Q: A lone phenylalanine, flanked by acidic residues, marks one loop of this target, a PRC-barrel domain-containing protein from Archaea. The binder is a nanobody.

The target sequence, possibly a single domain of the protein, is: MVLLSDMYGKQIISNEGKRIGTVEDLIIDFEEGKIASMLTVKIDSLIRSDHTAQLLKKNSVSYDRVKNVSETVIVGASEAKR

The starting nanobody is: QVQLQESGGGLVQAGGSLRLSCTTSGFTSNIMALSWFRQAPGEEREFVGAINRNSGRTDYADSVKGRFTISRDNAKNTFYLQMNSLKTEDTAVYYCAALALLSRSVGRFRLYWGQGTQVTVSS

A model of the two together, with the target as the first chain:
Amino acid sequence: MVLLSDMYGKQIISNEGKRIGTVEDLIIDFEEGKIASMLTVKIDSLIRSDHTAQLLKKNSVSYDRVKNVSETVIVGASEAKR
Amino acid sequence: QVQLQESGGGLVQAGGSLRLSCTTSGFTSNIMALSWFRQAPGEEREFVGAINRNSGRTDYADSVKGRFTISRDNAKNTFYLQMNSLKTEDTAVYYCAALALLSRSVGRFRLYWGQGTQVTVSS
């Protein structure tokens, strides 16, 4: 289990080596007690907007894409949408 | 579905205080943040303040900082906006909005809105 505090500040990098961003915040699925998404901006900066849902879509990476977590977070391509 | 109902609006004299409530229902465990907005006639909707559900951290518009405070009562599924030192320019319809996660698999998010409550500050 990865501690939530350990995730903050890690670089998010694709399999191809592209830098996507830095983990600035996390979205938690409270029903399962798991990380749902990583945010590349702090959620507090997004909640000032009345179109926050759209901003979240642009600045989040689904945790389902994560392949590896070490000093960096390695993510794959987006999974098929459901 | 998350449903929101504001209450506590009314008429108050400048310098006075008022406490608004936002009662949440439905899938409230999926709420990540609760925000207050306001809109005066003929103006665009304006951010007032917000609370991050997980951290408890709050943020406020400069125009209300030091006068307004957001709090919550988890047992009642209710968020509050305490408004002190009210001014005539605070007159508006106040809305609460909840940011919720609809689907964990695709990260679908939605901002749910209440119906609004009128606050009128007379001089």

How should I read the effect of each mutation?

A: Every structure and outcome here is computed, and none is confirmed by experiment. Each trial is compared with the current lead, initially the starting nanobody. Residues are numbered sequentially along each chain, without an antibody numbering scheme.

Q: The first trial is D59→N in the binder's CDR2. What does the aspartate touch? And true or false: this makes the nanobody a weaker binder.

A: The starting nanobody has no reliable placement on the target, so its contacts are unknown. True, predicted binding becomes weaker. The mutant cannot be placed either. Asparagine keeps roughly the same shape without the negative charge, which suggests that the charge is useful.

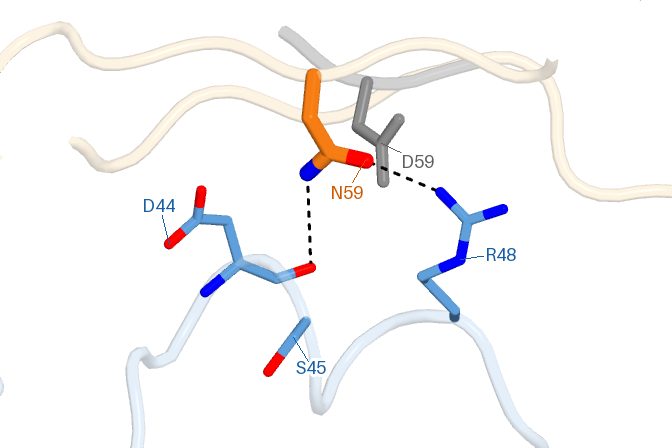
D59→N, with the old side chain in gray, the new one in orange, and target D44, S45 and R48 in blue. In every panel, a dashed line is a polar contact in that particular model; the discussion ignores those that don't recur across predictions.

Q: Binder R104, in CDR3, likewise has no known partner. True or false: R104→N strengthens binding.

A: False; predicted binding is essentially unchanged, and the mutation is not kept. The asparagine does rest against target E32 and hydrogen bond to it, but that contact brings no clear advantage.

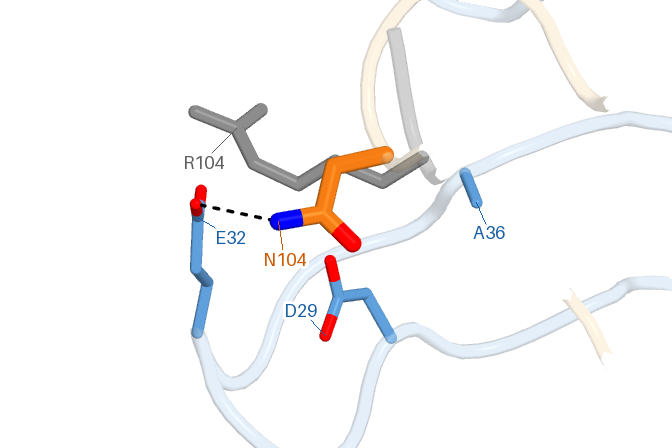
R104→N, shown with target D29, E32 and A36.

Q: A50→Y puts a large aromatic ring in the binder's CDR2, where the alanine's contacts are unknown. Could it weaken the interaction?

A: Yes, it is predicted to weaken it. No dependable contacts emerge for tyrosine. One possibility is that the position has too little room for a ring.

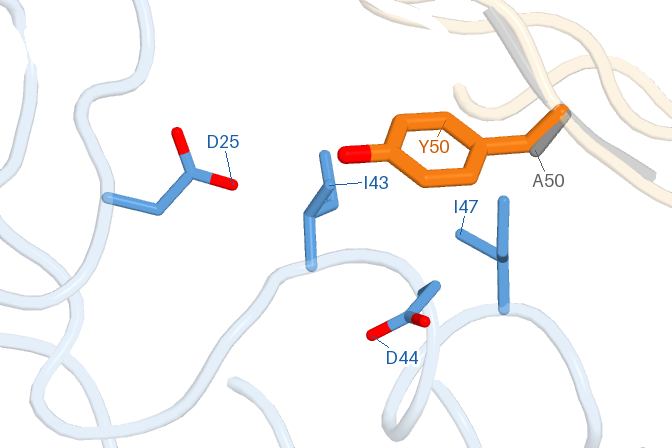
A50→Y with target D25, I43, D44 and I47, the old binder overlaid on the new pose.

Q: A50→D gives that same alanine a short acidic replacement. Is it likely to harm binding?

A: Yes, the prediction is that it does. The binding geometry stays uncertain, but if this position is buried, stripping water from a carboxylate would be costly.

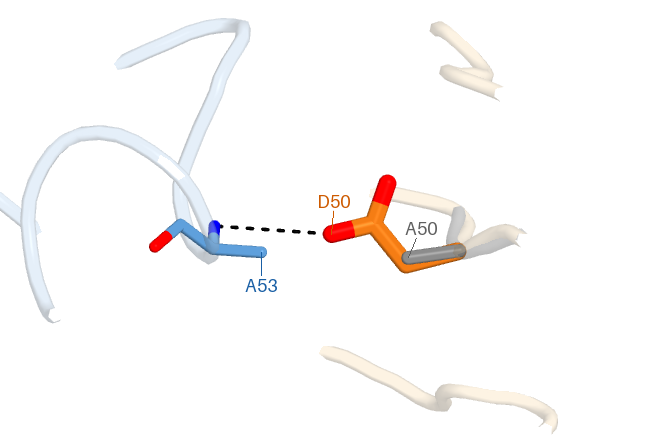
A50→D with target A53, the old binder overlaid on the new pose.

Q: Binder L99, in CDR3, has no assigned contacts. True or false: L99→R makes the nanobody a weaker binder.

A: True, it is modelled as weaker. The arginine's partners are unresolved. It puts a long, charged side chain where a hydrophobic one sits, perhaps on a surface that prefers hydrocarbon.

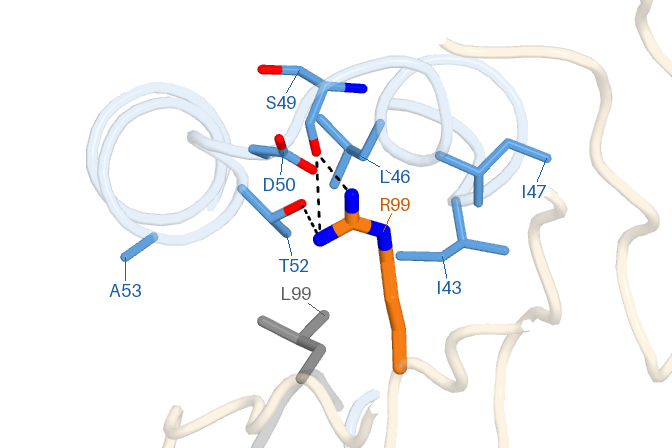
L99→R among target residues including I43, I47, D50 and A53.

Q: Back at binder A50, with its neighbours undefined, A50→V adds just two methyl groups. True or false: this strengthens binding.

A: False; computed binding gets weaker. There are no trustworthy contacts to explain it, though even valine's modest branching may take up too much space.

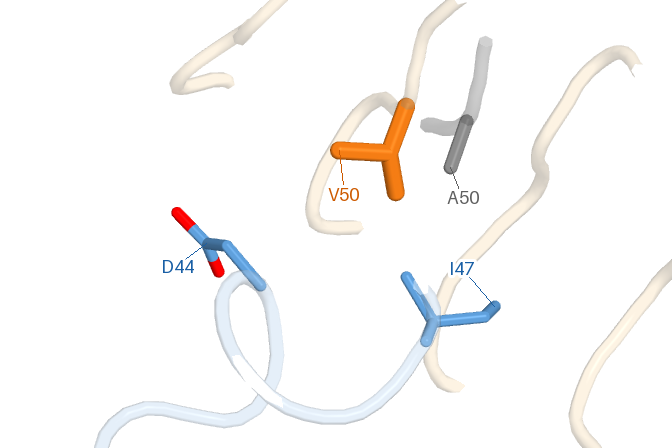
A50→V, shown with target D44 and I47.

Q: L99→F keeps that CDR3 position hydrophobic, whatever the leucine touches. Could it weaken the interaction?

A: Yes, a weaker interaction is expected. The ring cannot be located with confidence. Since arginine and phenylalanine both do worse, size or shape may matter here as well as hydrophobicity.

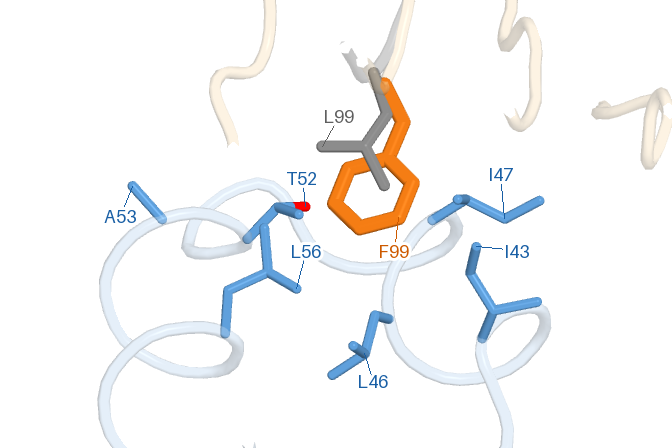
L99→F among target residues including I47, T52, A53 and L56.

Q: A50→I swaps the CDR2 alanine, still without known contacts, for a larger branched side chain. Is that likely to be harmful?

A: Yes, it is predicted to be harmful. The arrangement of the complex is again uncertain. Isoleucine branches next to the backbone as valine does, so it may cause similar crowding.

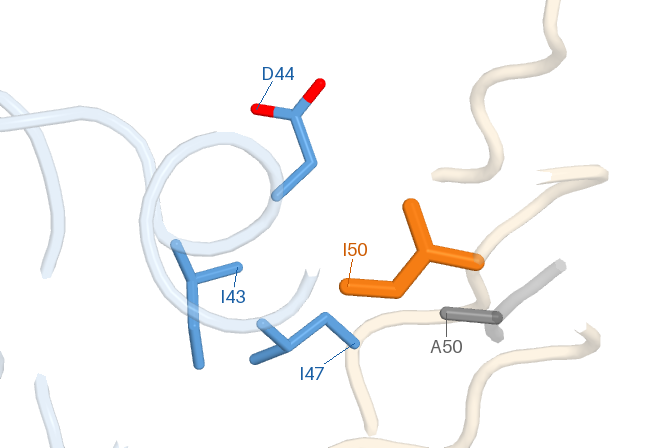
A50→I, shown with target I43, D44 and I47.

Q: Binder S35 lies in CDR1, its partners undetermined. True or false: S35→L makes the nanobody bind more weakly.

A: True, modelled binding weakens. No contacts can be assigned to the leucine. It removes a hydroxyl that can hydrogen bond and also adds bulk, and either change could be responsible.

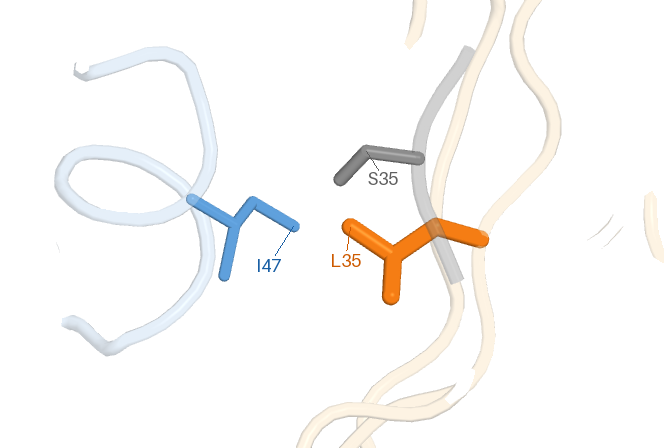
S35→L, shown with target I47.

Q: Binder S105, in CDR3, also has no established contacts. True or false: S105→D strengthens binding.

A: False; binding is predicted to get weaker. No reliable structure explains why. Repulsion from the target's many acidic residues is conceivable, as is a change in the shape of CDR3.

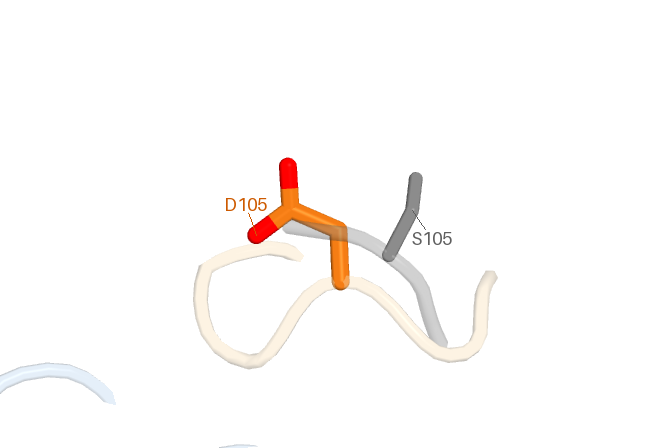
S105→D, the old binder overlaid on the new pose, with no target residue near enough to draw.

Q: F109→V shrinks an aromatic residue in the binder's CDR3 whose contacts are unclear. Could that weaken the interaction?

A: Unlikely; predicted binding stays similar, and the current lead keeps its phenylalanine. Neither version has a settled position on the target, so this says little about what the ring could do in a well-defined interface.

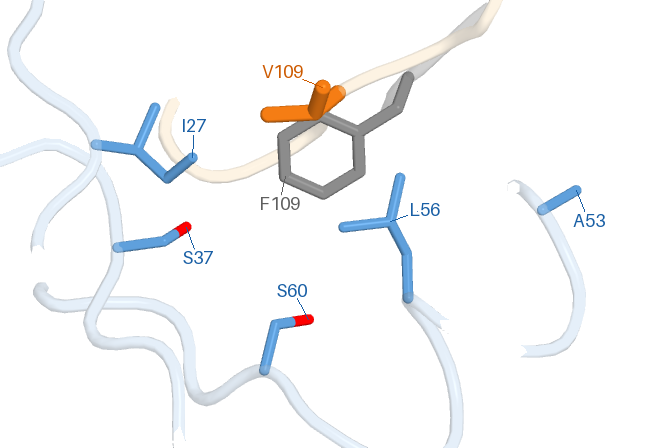
F109→V with target I27, S37, A53, L56 and S60.

Q: L111→F adds a ring further along CDR3, replacing a leucine with no known partner. Is it likely to be harmful?

A: Yes, likely harmful according to the prediction. The new contacts are uncertain too. A broad, rigid ring may be harder to accommodate than leucine.

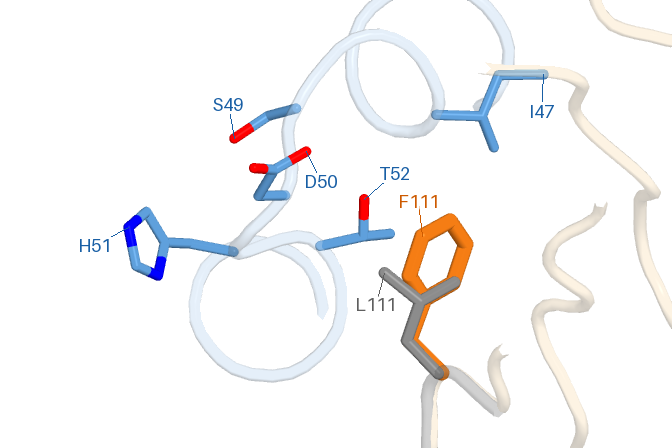
L111→F with target I47, S49, D50, H51 and T52.

Q: A50→M puts a flexible, unbranched side chain in place of the binder's alanine, whose surroundings remain unresolved. True or false: this makes a weaker binder.

A: True, computed binding is weaker, with no dependable contacts to inspect. Aromatic, acidic, branched and flexible replacements all fall behind alanine. Each is larger, so limited room is the simplest inference.

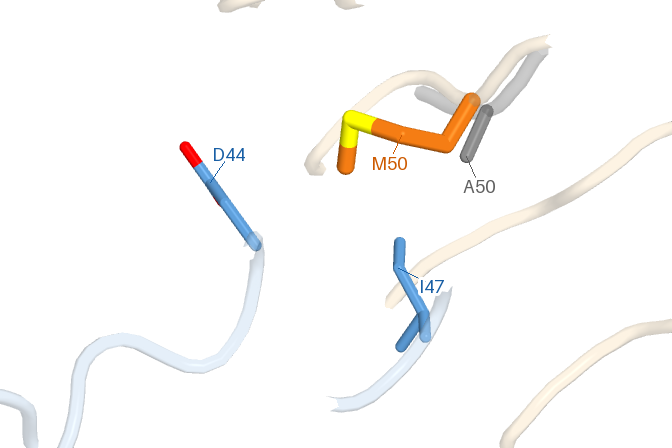
A50→M, shown with target D44 and I47.

Q: S35→F replaces the CDR1 serine, still without assigned partners, with an aromatic residue. True or false: this strengthens binding.

A: False; it is expected to weaken binding. The placement remains doubtful, but leucine and phenylalanine together suggest that this position prefers something small, polar or both.

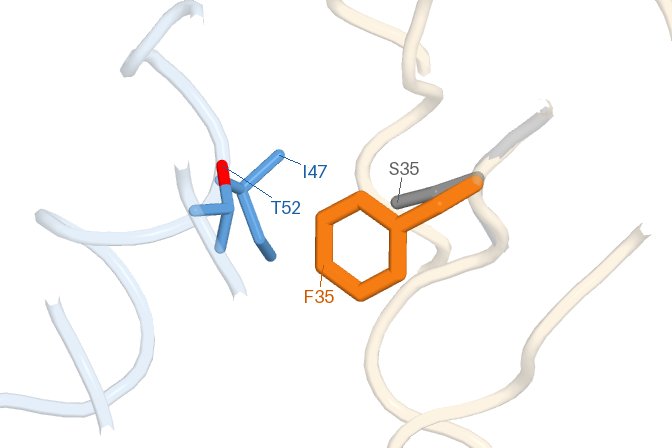
S35→F with target I47 and T52, the old binder overlaid on the new pose.

Q: R104→S trades the CDR3 arginine, its contacts unknown, for a small polar residue. Could it weaken the interaction?

A: Unlikely; it is predicted to strengthen it, and this design becomes the current lead. Binder S104 hydrogen bonds to target D29 and sits against both D29 and A36. Simply removing arginine seems insufficient, since asparagine makes little difference. Serine's shorter side chain may hold its hydroxyl at a suitable distance from the carboxylate while letting the loop approach closely.

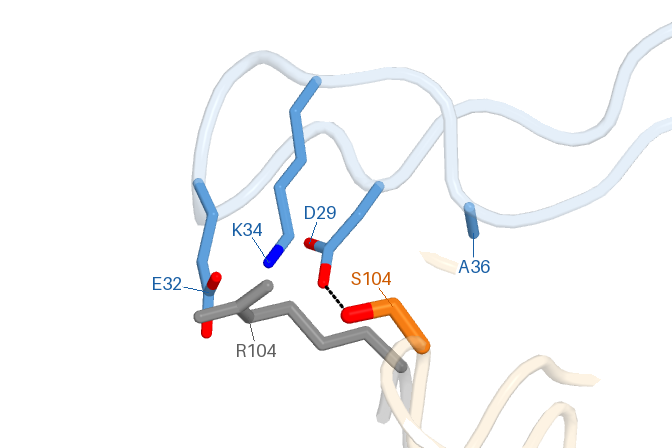
R104→S with target D29, E32, K34 and A36.

Q: With S104 carried forward, binder G107 in CDR3 only grazes target S37. Is G107→L likely to harm binding?

A: No, the predicted benefit is large, and this becomes the current lead. The leucine lies against target A36, S37, S60 and S62, all in strands. Elsewhere, binder N30 gains contact with target D29 and binder F109 with target K57, while binder L101 loses contact with target I27.

Those small strand residues probably leave a shallow hollow that leucine can fill and glycine cannot. Replacing glycine may also make the loop less flexible, reducing the cost of holding it in place.

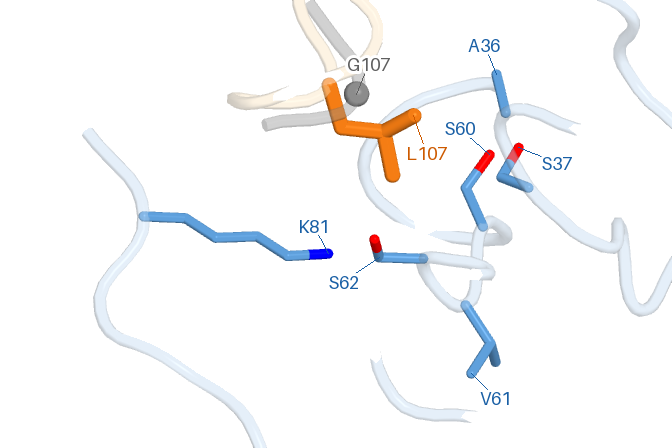
G107→L among target residues including A36, S37, S60 and S62.

Q: The current lead now carries S104 and L107, and its L99 rests on target T52, A53 and L56. True or false: L99→I makes it a weaker binder.

A: False, it is modelled as a stronger binder and becomes the current lead. Isoleucine touches the same helical residues, and a backbone hydrogen bond between binder Y60 and target R48 is lost, so the contacts alone do not explain the gain. Moving the branch may improve the fit against the helix. That would agree with the larger arginine and phenylalanine doing worse, though those trials use the starting nanobody.

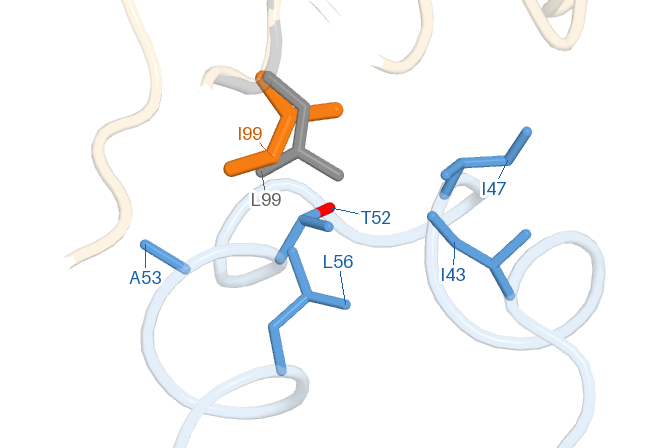
L99→I with target I43, I47, T52, A53 and L56.

Q: Which design is best overall?

A: The one combining R104→S, G107→L and L99→I, all in CDR3. Its predicted binding is far better than that of the starting nanobody, and its interface is modelled with confidence.

Its sequence is: QVQLQESGGGLVQAGGSLRLSCTTSGFTSNIMALSWFRQAPGEEREFVGAINRNSGRTDYADSVKGRFTISRDNAKNTFYLQMNSLKTEDTAVYYCAAIALLSSSVLRFRLYWGQGTQVTVSS

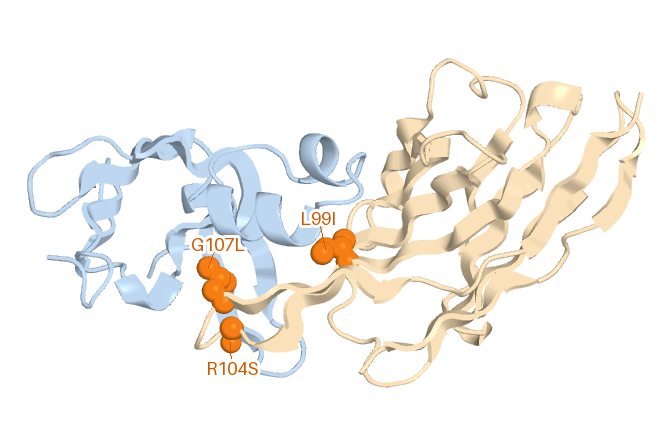
The whole final complex, with the target in pale blue, the binder in pale orange and the mutated side chains as orange spheres.

Q: What does this target want from a binder?

A: The predictions favor a CDR3 that fits hydrophobic side chains closely to the target. That means leucine at binder position 107 over the target's strands, and isoleucine at 99 against the helix carrying target T52, A53 and L56. Binder F109 adds packing with target I27, A53, L56 and K57, although no trial shows that its ring is required.

The acidic stretch around the target's lone phenylalanine, F30, suits short polar side chains. Binder S104 and N30 hydrogen bond to target D29, and binder S29 to target E31, while binder N54 leans on F30 itself.

Around target I47, the predictions favor small residues. Binder A33 and A50 make contact with it, and binder S35 hydrogen bonds to its backbone. The target seems to supply the bulk here, which would explain why every larger replacement tried at binder positions 35 and 50 does worse.

Nearby charges are met by their opposites. Binder D59 forms a salt bridge with target R48, a plausible reason that D59→N falls behind. Binder R57 pairs with target D44, and the framework's R45 with target D50, which binder F37, L111 and W113 also touch.

Q: And what should a design avoid?

A: Judging by mutations of the starting nanobody, whose placement is uncertain, the predictions disfavor enlarging binder A50, putting bulky hydrophobic residues at 35 and neutralizing D59. They also disfavor arginine at 99, phenylalanine at 99 or 111, and aspartate at 105. They favor leaving room for target I47, offering a small hydrogen bond donor to target D29, and adding hydrophobic bulk where the target's own strand residues are small.